# Fitting a two-helix minibinder to a DNA-binding response regulator

How can a small protein hold a surface that is partly greasy and partly charged? Nonpolar patches call for close-fitting side chains, while charged and polar groups need partners to replace the water they lose. The site on this target, a DNA-binding response regulator from Nonlabens, posed both problems. All structures and binding effects described here were computational predictions, not experimental measurements.

Target sequence, possibly one domain of the protein: MNVFLADHHPVFRRGLKSLMKDVKEYTVKGKAESGKDLIENVKAAKADIVLLEIDLPESKGIGEVRDLRAQFPNIKVLVVSCHPEEMYAASAIKAGANGYISKVKSSKEIKKAIAKVARGEQYLSEEILASLNSGRKNGVMKFKKLSKREIEVLNLLSKGLRNKDVAKELNINEKTVSTYKNRLLKKLKATSIADLIHQARIMQLAN

Starting binder, 79 residues: SELERVEKIIEEAEDRMYARVAVINKEWRRLEKAGKKKEAAAAFRREKGVVAAHDREDAPDYNRAQELWIEEVYDLLHQ

Predicted complex (target, then binder):
Amino acid sequence: MNVFLADHHPVFRRGLKSLMKDVKEYTVKGKAESGKDLIENVKAAKADIVLLEIDLPESKGIGEVRDLRAQFPNIKVLVVSCHPEEMYAASAIKAGANGYISKVKSSKEIKKAIAKVARGEQYLSEEILASLNSGRKNGVMKFKKLSKREIEVLNLLSKGLRNKDVAKELNINEKTVSTYKNRLLKKLKATSIADLIHQARIMQLAN
Amino acid sequence: SELERVEKIIEEAEDRMYARVAVINKEWRRLEKAGKKKEAAAAFRREKGVVAAHDREDAPDYNRAQELWIEEVYDLLHQ
């Protein structure tokens, strides 16, 4: 089984290789430190499974899962990320991932997740599975569709524009810009504008 | 799919809400320019009321979309 490591931290990639070294069936065939040329590099490696960090430089975040599945219908994708599973795990599955595991899990749990996905099974933590099975709305990331106007505001904020500059650009009241920002923060459960912009990129909610 | 239908309903309702906010913003600018500060403050309060009313009216559709979205994730996990 050809394994591809998409993660920008060399120490973490070495750790993943170490977890797999006692399993003869696994061969690490390639790596990527960014989303740039990710699809091309995965193809060249003839990867059967990708271990993917969604917070890669120059990447579409969860959008990379969709692209991998579209280009390689039989590929397996396990997301291995430092980002909260309650925010991203369900969206990763919906995008076509075979599993999501947090980097804060033990090496034993990460090894189990890799083995499960490599067998063609799916992996999620017990906490996320319990939330999905019980229908608990606050246990996983809620549905987050942005309106056209919210996307416009988000794109201007991403360029570093302040409220007054956004207001001028959209020809609206500066107080109304604050209303749009508060709705965005609420929709994405973001704690700051920087957090908002970062989450929107990972979720591929805007340009 | 039913999720796509509900998503469209939510999107159209949000577009209508923001269109009303834009109309109130044009009125607010006119009133400020005319020095009518009381009326400008009332216009901003109406904007807040439009947003609050939208949030109340949209809640059932939003909850429905959330349920459908979770069901789709669950179905994918049990294929």

In the starting model, binder helix 1 ran along a polar stretch of the target that included Glu150, Asn173, Thr176 and Arg183. Helix 2 reached a largely nonpolar patch around target Ala90, Ile93 and Leu132. Each step made two mutations in the binder and compared the variant with the running best, initially the starting design.

## Step 1: Asn25→Asp and Gln66→Asp

The Asn25→Asp, Gln66→Asp variant, modelled in complex with the target, was seemingly a much stronger binder. In helix 1, Asp25 kept the hydrogen bonds that asparagine had made to target Thr176 and the Asn173 backbone. In helix 2, Gln66 had only grazed the target, whereas Asp66 rested against its Lys142 and formed a salt bridge with Lys144. An acid plausibly suited this lysine-rich loop, though either mutation could have contributed. Both were carried forward.

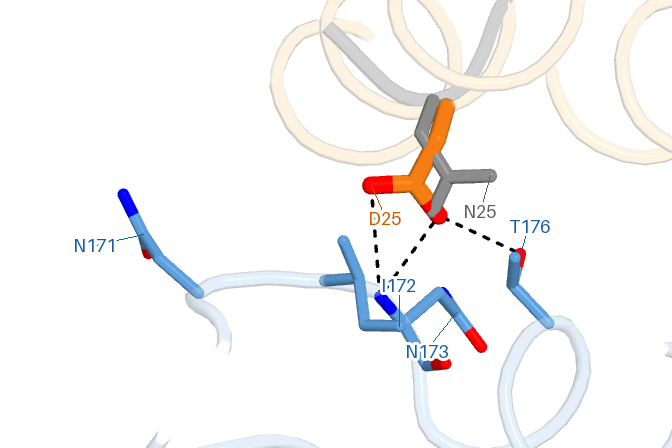
Asn25→Asp near target Ile172, Asn173 and Thr176, with the old side chain gray, the new one orange and target residues blue. Here and below, any dashes link polar atoms that lie close in one sampled model; the text counts only contacts that most of the models share.

## Step 2: Glu7→Ala and Trp28→Ile

Consider Glu7→Ala with Trp28→Ile, which sharply worsened predicted binding. Both sat in helix 1. Alanine gave up a salt bridge with target Lys145, and isoleucine lost the indole's contact with target Asn173 and Lys175. The binder shifted, leaving Ala7 brushing target Pro10 and Val11, so the original side chains may have helped fix its position. Neither mutation was kept.

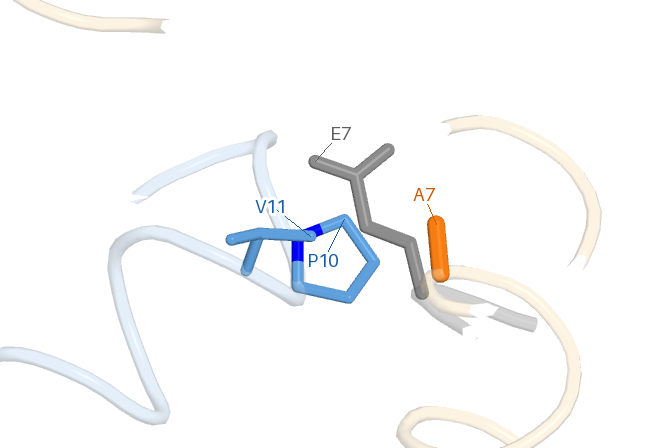
Glu7→Ala near target Pro10 and Val11, with the old binder laid onto the new pose.

## Step 3: Tyr62→His and Glu67→Leu

The effect of Tyr62→His and Glu67→Leu on predicted binding was strongly detrimental. In helix 2, Tyr62 had lightly touched target Arg183, and Glu67 had lain against target Lys137. The variant could not be placed reliably. Removing an acid beside a lysine may have hurt, but such modest contacts hardly explained the size of the loss. The running best stood.

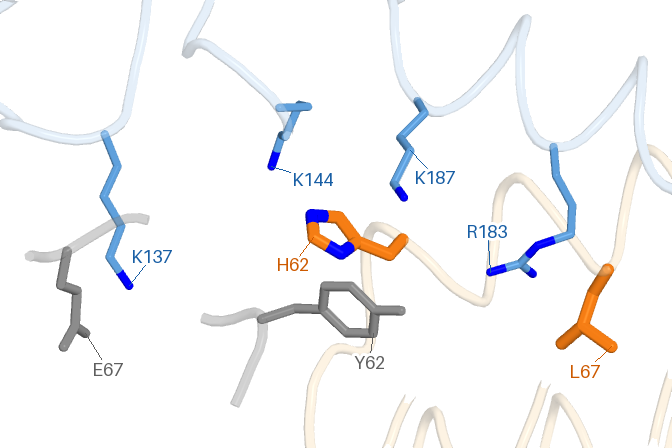
Tyr62→His and Glu67→Leu laid onto the earlier design's pose, with target Lys137, Lys144, Arg183 and Lys187.

## Step 4: Glu14→Gln and Asp25→Asn

Modelled with the target, the Glu14→Gln, Asp25→Asn variant appeared to be a far weaker binder. In helix 1, Gln14 escaped the like charge of target Glu150 and touched Ser147, but forfeited a salt bridge with Lys187. Binder Asn25 made the same hydrogen bonds as the aspartate. Losing negative charge against a basic surface was a likely cause, although the two positions could not be separated. Both acids stayed.

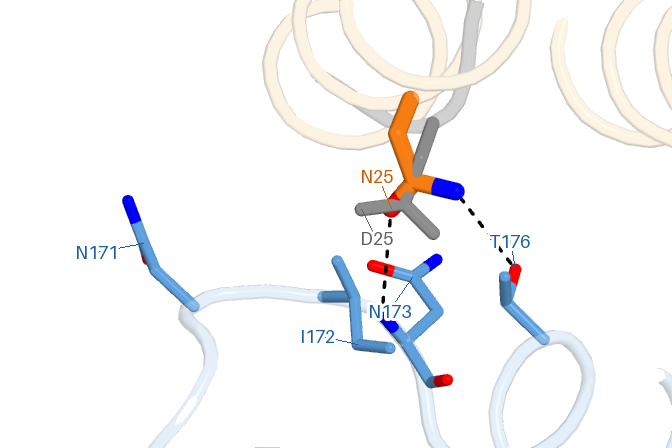
Asp25→Asn beside target Asn171, Ile172, Asn173 and Thr176.

## Step 5: Tyr18→Lys and Phe44→Asp

Take Tyr18→Lys with Phe44→Asp, which greatly worsened computed binding. In helix 1, Tyr18 had nestled among target Ser147, Arg149, Glu150, Tyr180 and Arg183, hydrogen bonding to Glu150 and Arg183. Phe44, in helix 2, had leaned on target Lys175. No dependable arrangement of the complex emerged. Both rings were gone, and a lysine near two target arginines was probably unwelcome. The pair was discarded.

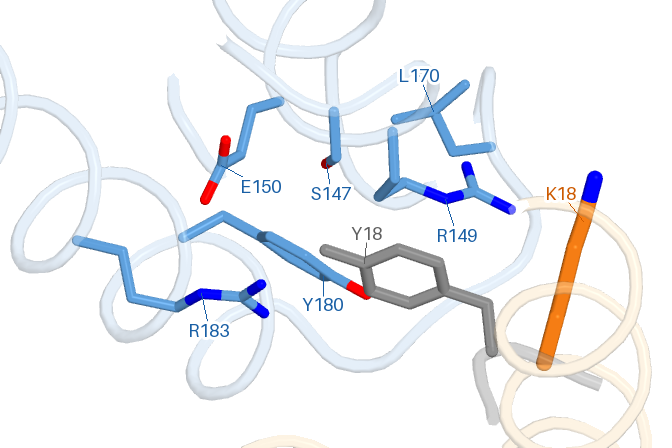
Tyr18→Lys among target Ser147, Arg149, Glu150, Tyr180 and Arg183.

## Step 6: Glu32→Asp and Glu71→Asp

The effect of Glu32→Asp and Glu71→Asp on predicted binding was roughly neutral. Shortening residue 32 in helix 1 removed a hydrogen bond to target Asn173, while residue 71 in helix 2 had no lasting target contact in either form. That bond was apparently dispensable, perhaps because water could replace it. The running best was unchanged.

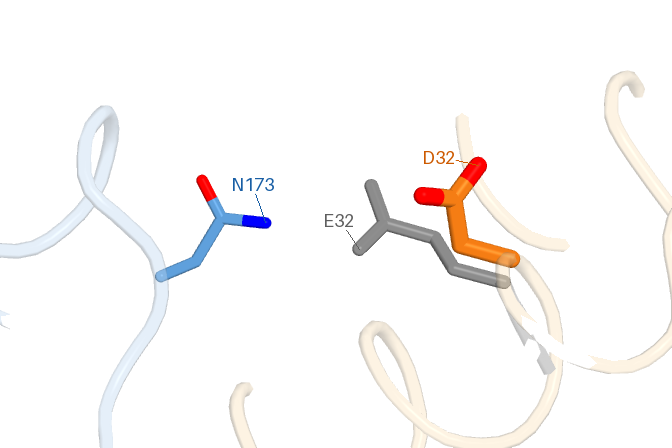
Glu32→Asp near target Asn173.

## Step 7: Phe44→Trp and Asp66→Met

The Phe44→Trp, Asp66→Met variant seemed a much weaker binder when modelled. Its position on the target was uncertain, so only the old contacts offered clues. Methionine could not reproduce the salt bridge from Asp66 to target Lys144, and tryptophan may have been too bulky where Phe44 had met target Lys175. Neither was retained.

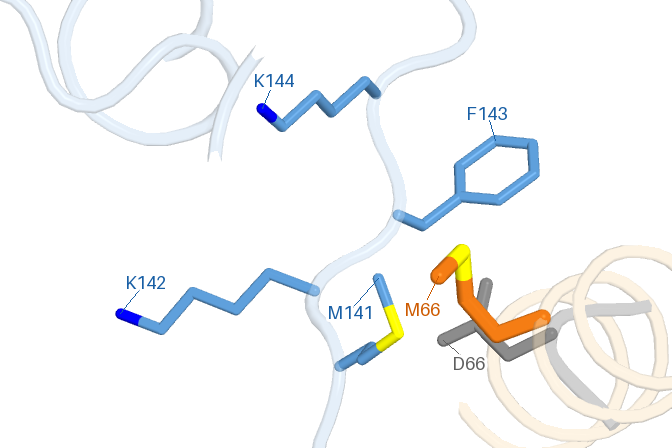
Asp66→Met beside target Met141, Lys142, Phe143 and Lys144.

## Step 8: Tyr18→Phe and Glu72→Asn

Consider Tyr18→Phe with Glu72→Asn, which markedly worsened predicted binding. Phenylalanine kept the ring but lacked the hydroxyl available for hydrogen bonding near target Glu150 and Arg183. In helix 2, Asn72 lacked the charge that had paired with target Lys94. The model settled on no trustworthy placement, and either polar loss could have been responsible. Both mutations were dropped.

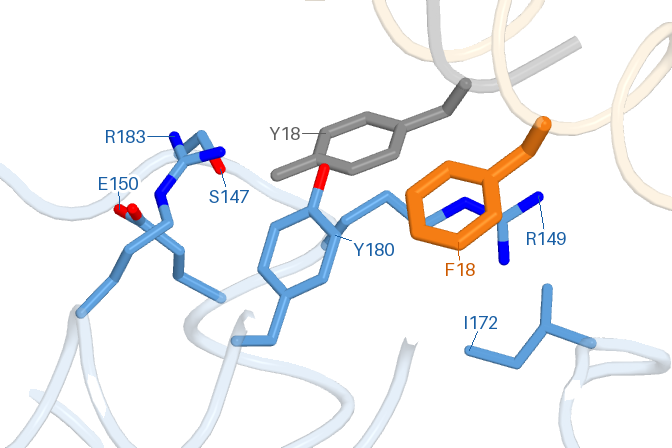
Tyr18→Phe among target Arg149, Glu150, Tyr180 and Arg183.

## Step 9: Glu72→Asp and Leu77→Glu

The computed effect of Glu72→Asp and Leu77→Glu on binding was highly unfavorable. Asp72 kept the salt bridge with target Lys94 but no longer lay along its side chain. Near the end of helix 2, Leu77 had covered target Ile93, Gln122 and Leu124. Glutamate instead sat against target Leu124 and Leu129, probably a costly place for a charge. Binder Leu76 also lost contact with target Ile93. The running best remained.

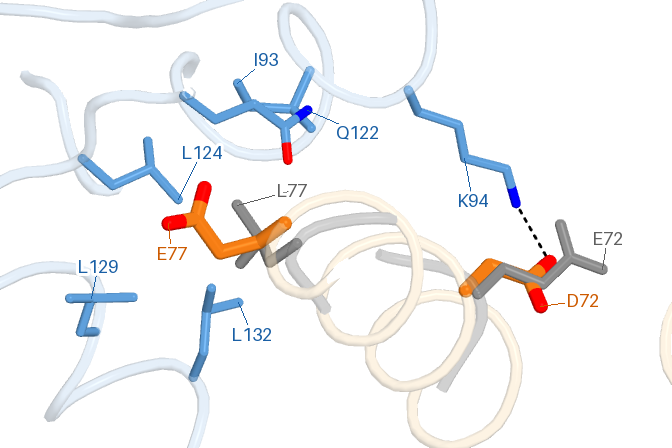
Leu77→Glu and Glu72→Asp with target Ile93, Lys94, Leu124 and Leu129.

## Step 10: Ala22→His and Arg29→Gln

The Ala22→His, Arg29→Gln variant, modelled against the target, was seemingly a stronger binder. In helix 1, His22 just reached target Ile172, where alanine had made no lasting contact. Gln29 kept arginine's hydrogen bond to the target Asn171 backbone but shed its other contacts. Elsewhere, binder Glu14 and Asp66 gained salt bridges with target Arg183 and Lys142, respectively. Removing a positive charge may have helped, though neither mutation was tested alone. Both entered the running best.

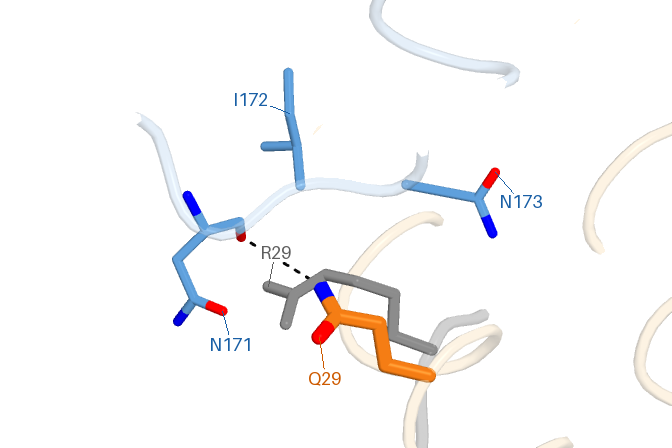
Arg29→Gln beside target Asn171, Ile172 and Asn173.

## Step 11: Glu2→Arg and Phe44→Tyr

Take Glu2→Arg with Phe44→Tyr, which worsened predicted binding. Residue 2, at the start of helix 1, stayed clear of the target, and Tyr44 met target Lys175 as phenylalanine had. These local contacts did not explain the decline. Binder Asp66, however, lost its salt bridges to target Lys142 and Lys144, suggesting an indirect effect. Neither mutation was adopted.

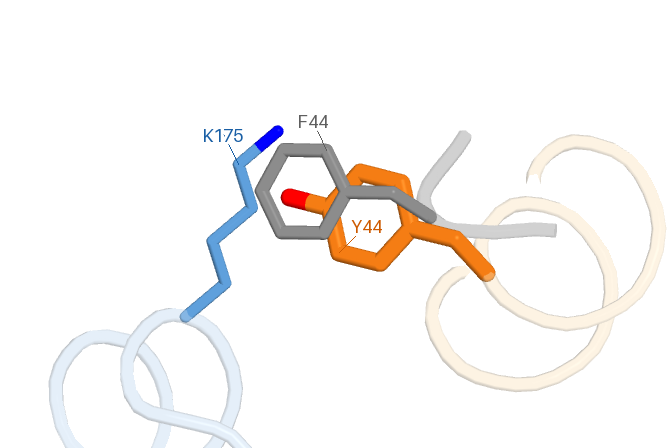
Phe44→Tyr next to target Lys175.

## Step 12: Trp28→Ile and Trp69→Glu

The effect of Trp28→Ile and Trp69→Glu on modelled binding was severely detrimental. Trp28 had rested on target Asn173, while Trp69 in helix 2 had spanned target Ala90, Ser91, Lys94 and Lys142. The variant had no reliable docking position. Even near lysines, glutamate was probably a poor substitute for a broad ring, although Ile28 had also featured in the loss at step 2. Both tryptophans stayed.

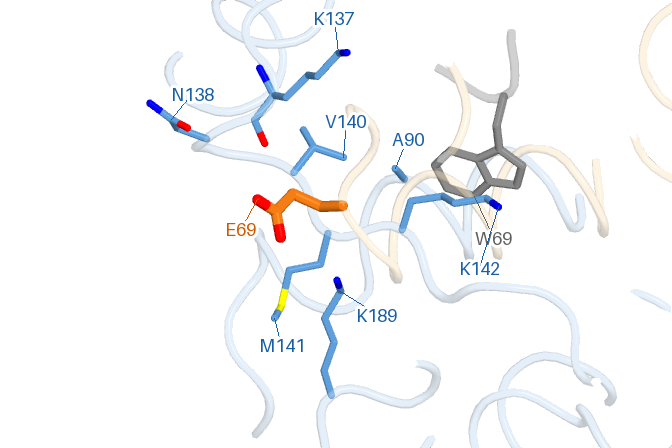
Trp69→Glu laid onto the earlier design's pose, near target Ala90, Val140, Met141 and Lys142.

## Step 13: His54→Pro and Asn63→His

In the model, the His54→Pro, Asn63→His variant was seemingly a far weaker binder. His54 and Asn63 had only skimmed target Arg183 and Lys137, respectively, yet the variant could not be positioned with confidence. Proline lacks the backbone NH that a helix needs, so it may have distorted helix 2. The pair was set aside.

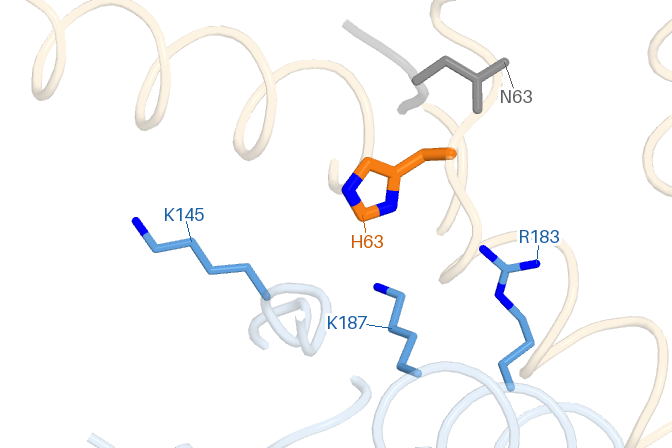
Asn63→His laid onto the earlier design's pose, with target Lys145, Arg183 and Lys187.

## Step 14: Met17→Val and Val73→Ile

Consider Met17→Val with Val73→Ile, which substantially worsened predicted binding. In helix 1, the shorter Val17 no longer reached target Arg183. In helix 2, Ile73 still met target Ala90, Lys94 and Leu132 but lost Ile93, so the extra carbon may have spoiled a snug fit. Binder Ile70 also left target Leu132, and Asp66 lost its salt bridges. Neither mutation was kept.

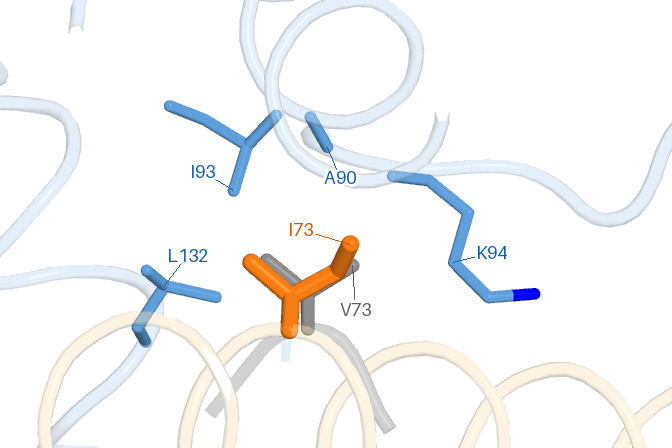
Val73→Ile among target Ala90, Ile93, Lys94 and Leu132.

## Step 15: Ala19→Leu and Trp69→Phe

The predicted effect of Ala19→Leu and Trp69→Phe on binding was strongly unfavorable. Residue 19 in helix 1 made no persistent target contact either way. Phe69 still covered target Ala90, Ser91 and Lys94 but missed Lys142, which also lost its salt bridge with binder Asp66. The larger indole may have been needed to bridge the target's helix and loop, though an indirect effect of Leu19 remained possible. The running best held.

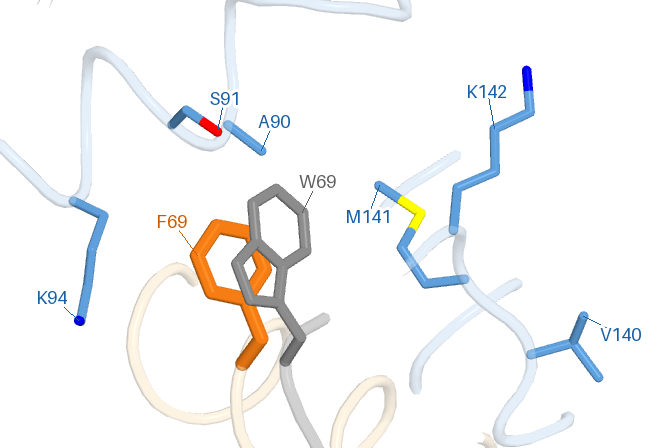
Trp69→Phe with target Ala90, Ser91, Lys94 and Lys142.

## Step 16: Glu47→Phe and Tyr62→Ile

The Glu47→Phe, Tyr62→Ile variant, modelled in the complex, appeared to bind much more weakly. In helix 2, Phe47 touched target Thr176 and Thr179 but could not replace glutamate's hydrogen bond to Thr176. Ile62 only brushed target Lys144, against which tyrosine had rested. The added nonpolar contact apparently did not repay these losses. Both mutations were discarded.

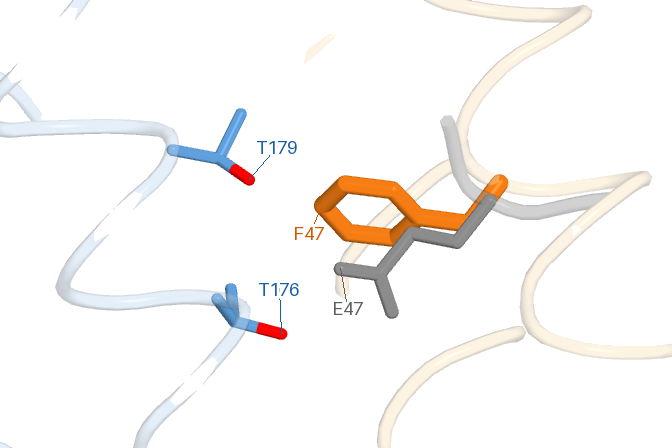
Glu47→Phe beside target Thr176 and Thr179.

## Step 17: Glu7→Arg and Ala19→Val

Take Glu7→Arg with Ala19→Val, which greatly worsened computed binding. Arginine put a positive charge where Glu7 had paired with target Lys145. Ala19 had not engaged the target, but valine is less suited to a helix. Either change might explain why the variant found no dependable placement. Neither was carried forward.

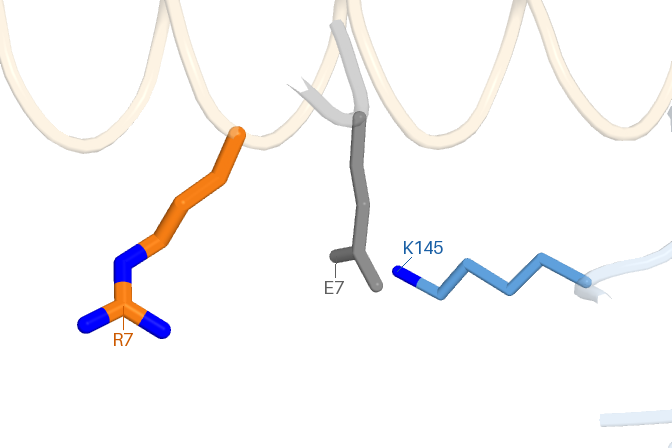
Glu7→Arg laid onto the earlier design's pose, near target Lys145.

## What this target wants from a binder

The best design overall came from step 10 and carried Ala22→His, Asn25→Asp, Arg29→Gln and Gln66→Asp. It was predicted to bind far better than the starting design, with a confidently modelled interface.

Final binder: SELERVEKIIEEAEDRMYARVHVIDKEWQRLEKAGKKKEAAAAFRREKGVVAAHDREDAPDYNRADELWIEEVYDLLHQ

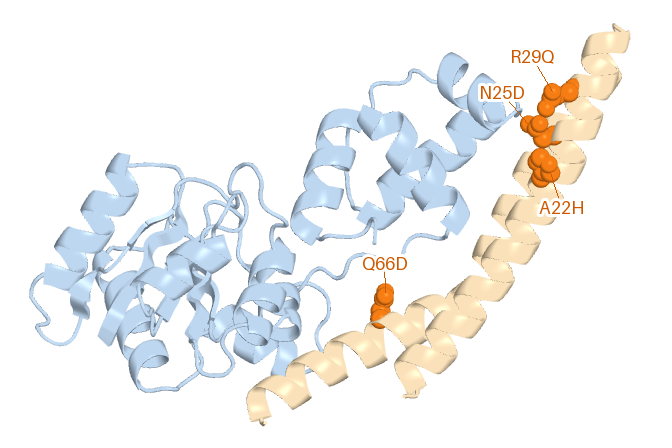
The final complex, with the target pale blue, the binder pale orange and side chains that differ from the start shown as orange spheres.

Because mutations came in pairs, the preferences at single positions remained inferences. The predictions favored acids facing the target's basic residues: binder Glu7 at Lys145, Glu14 at Arg183 and Lys187, Asp66 at Lys142 and Lys144, and Glu72 at Lys94. They also favored hydrogen-bonding side chains, with binder Tyr18 at target Glu150 and Arg183, Asp25 and Glu47 at Thr176, and Gln29 at the Asn171 backbone.

On the nonpolar side, the favored design laid Trp69, Ile70, Val73, Leu76 and Leu77 over the patch around target Ala90, Ile93, Leu124 and Leu132. It also kept the rings of Trp28, Phe44 and Tyr62 against target Asn173, Lys175 and Lys144, respectively.

The predictions argued against neutralizing or reversing the salt-bridging acids, shrinking the tryptophans, putting charge on the nonpolar patch and placing proline within helix 2. Even conservative swaps at binder positions 18 and 73 accompanied large predicted losses, so exact shape and polarity appeared to matter alongside overall charge.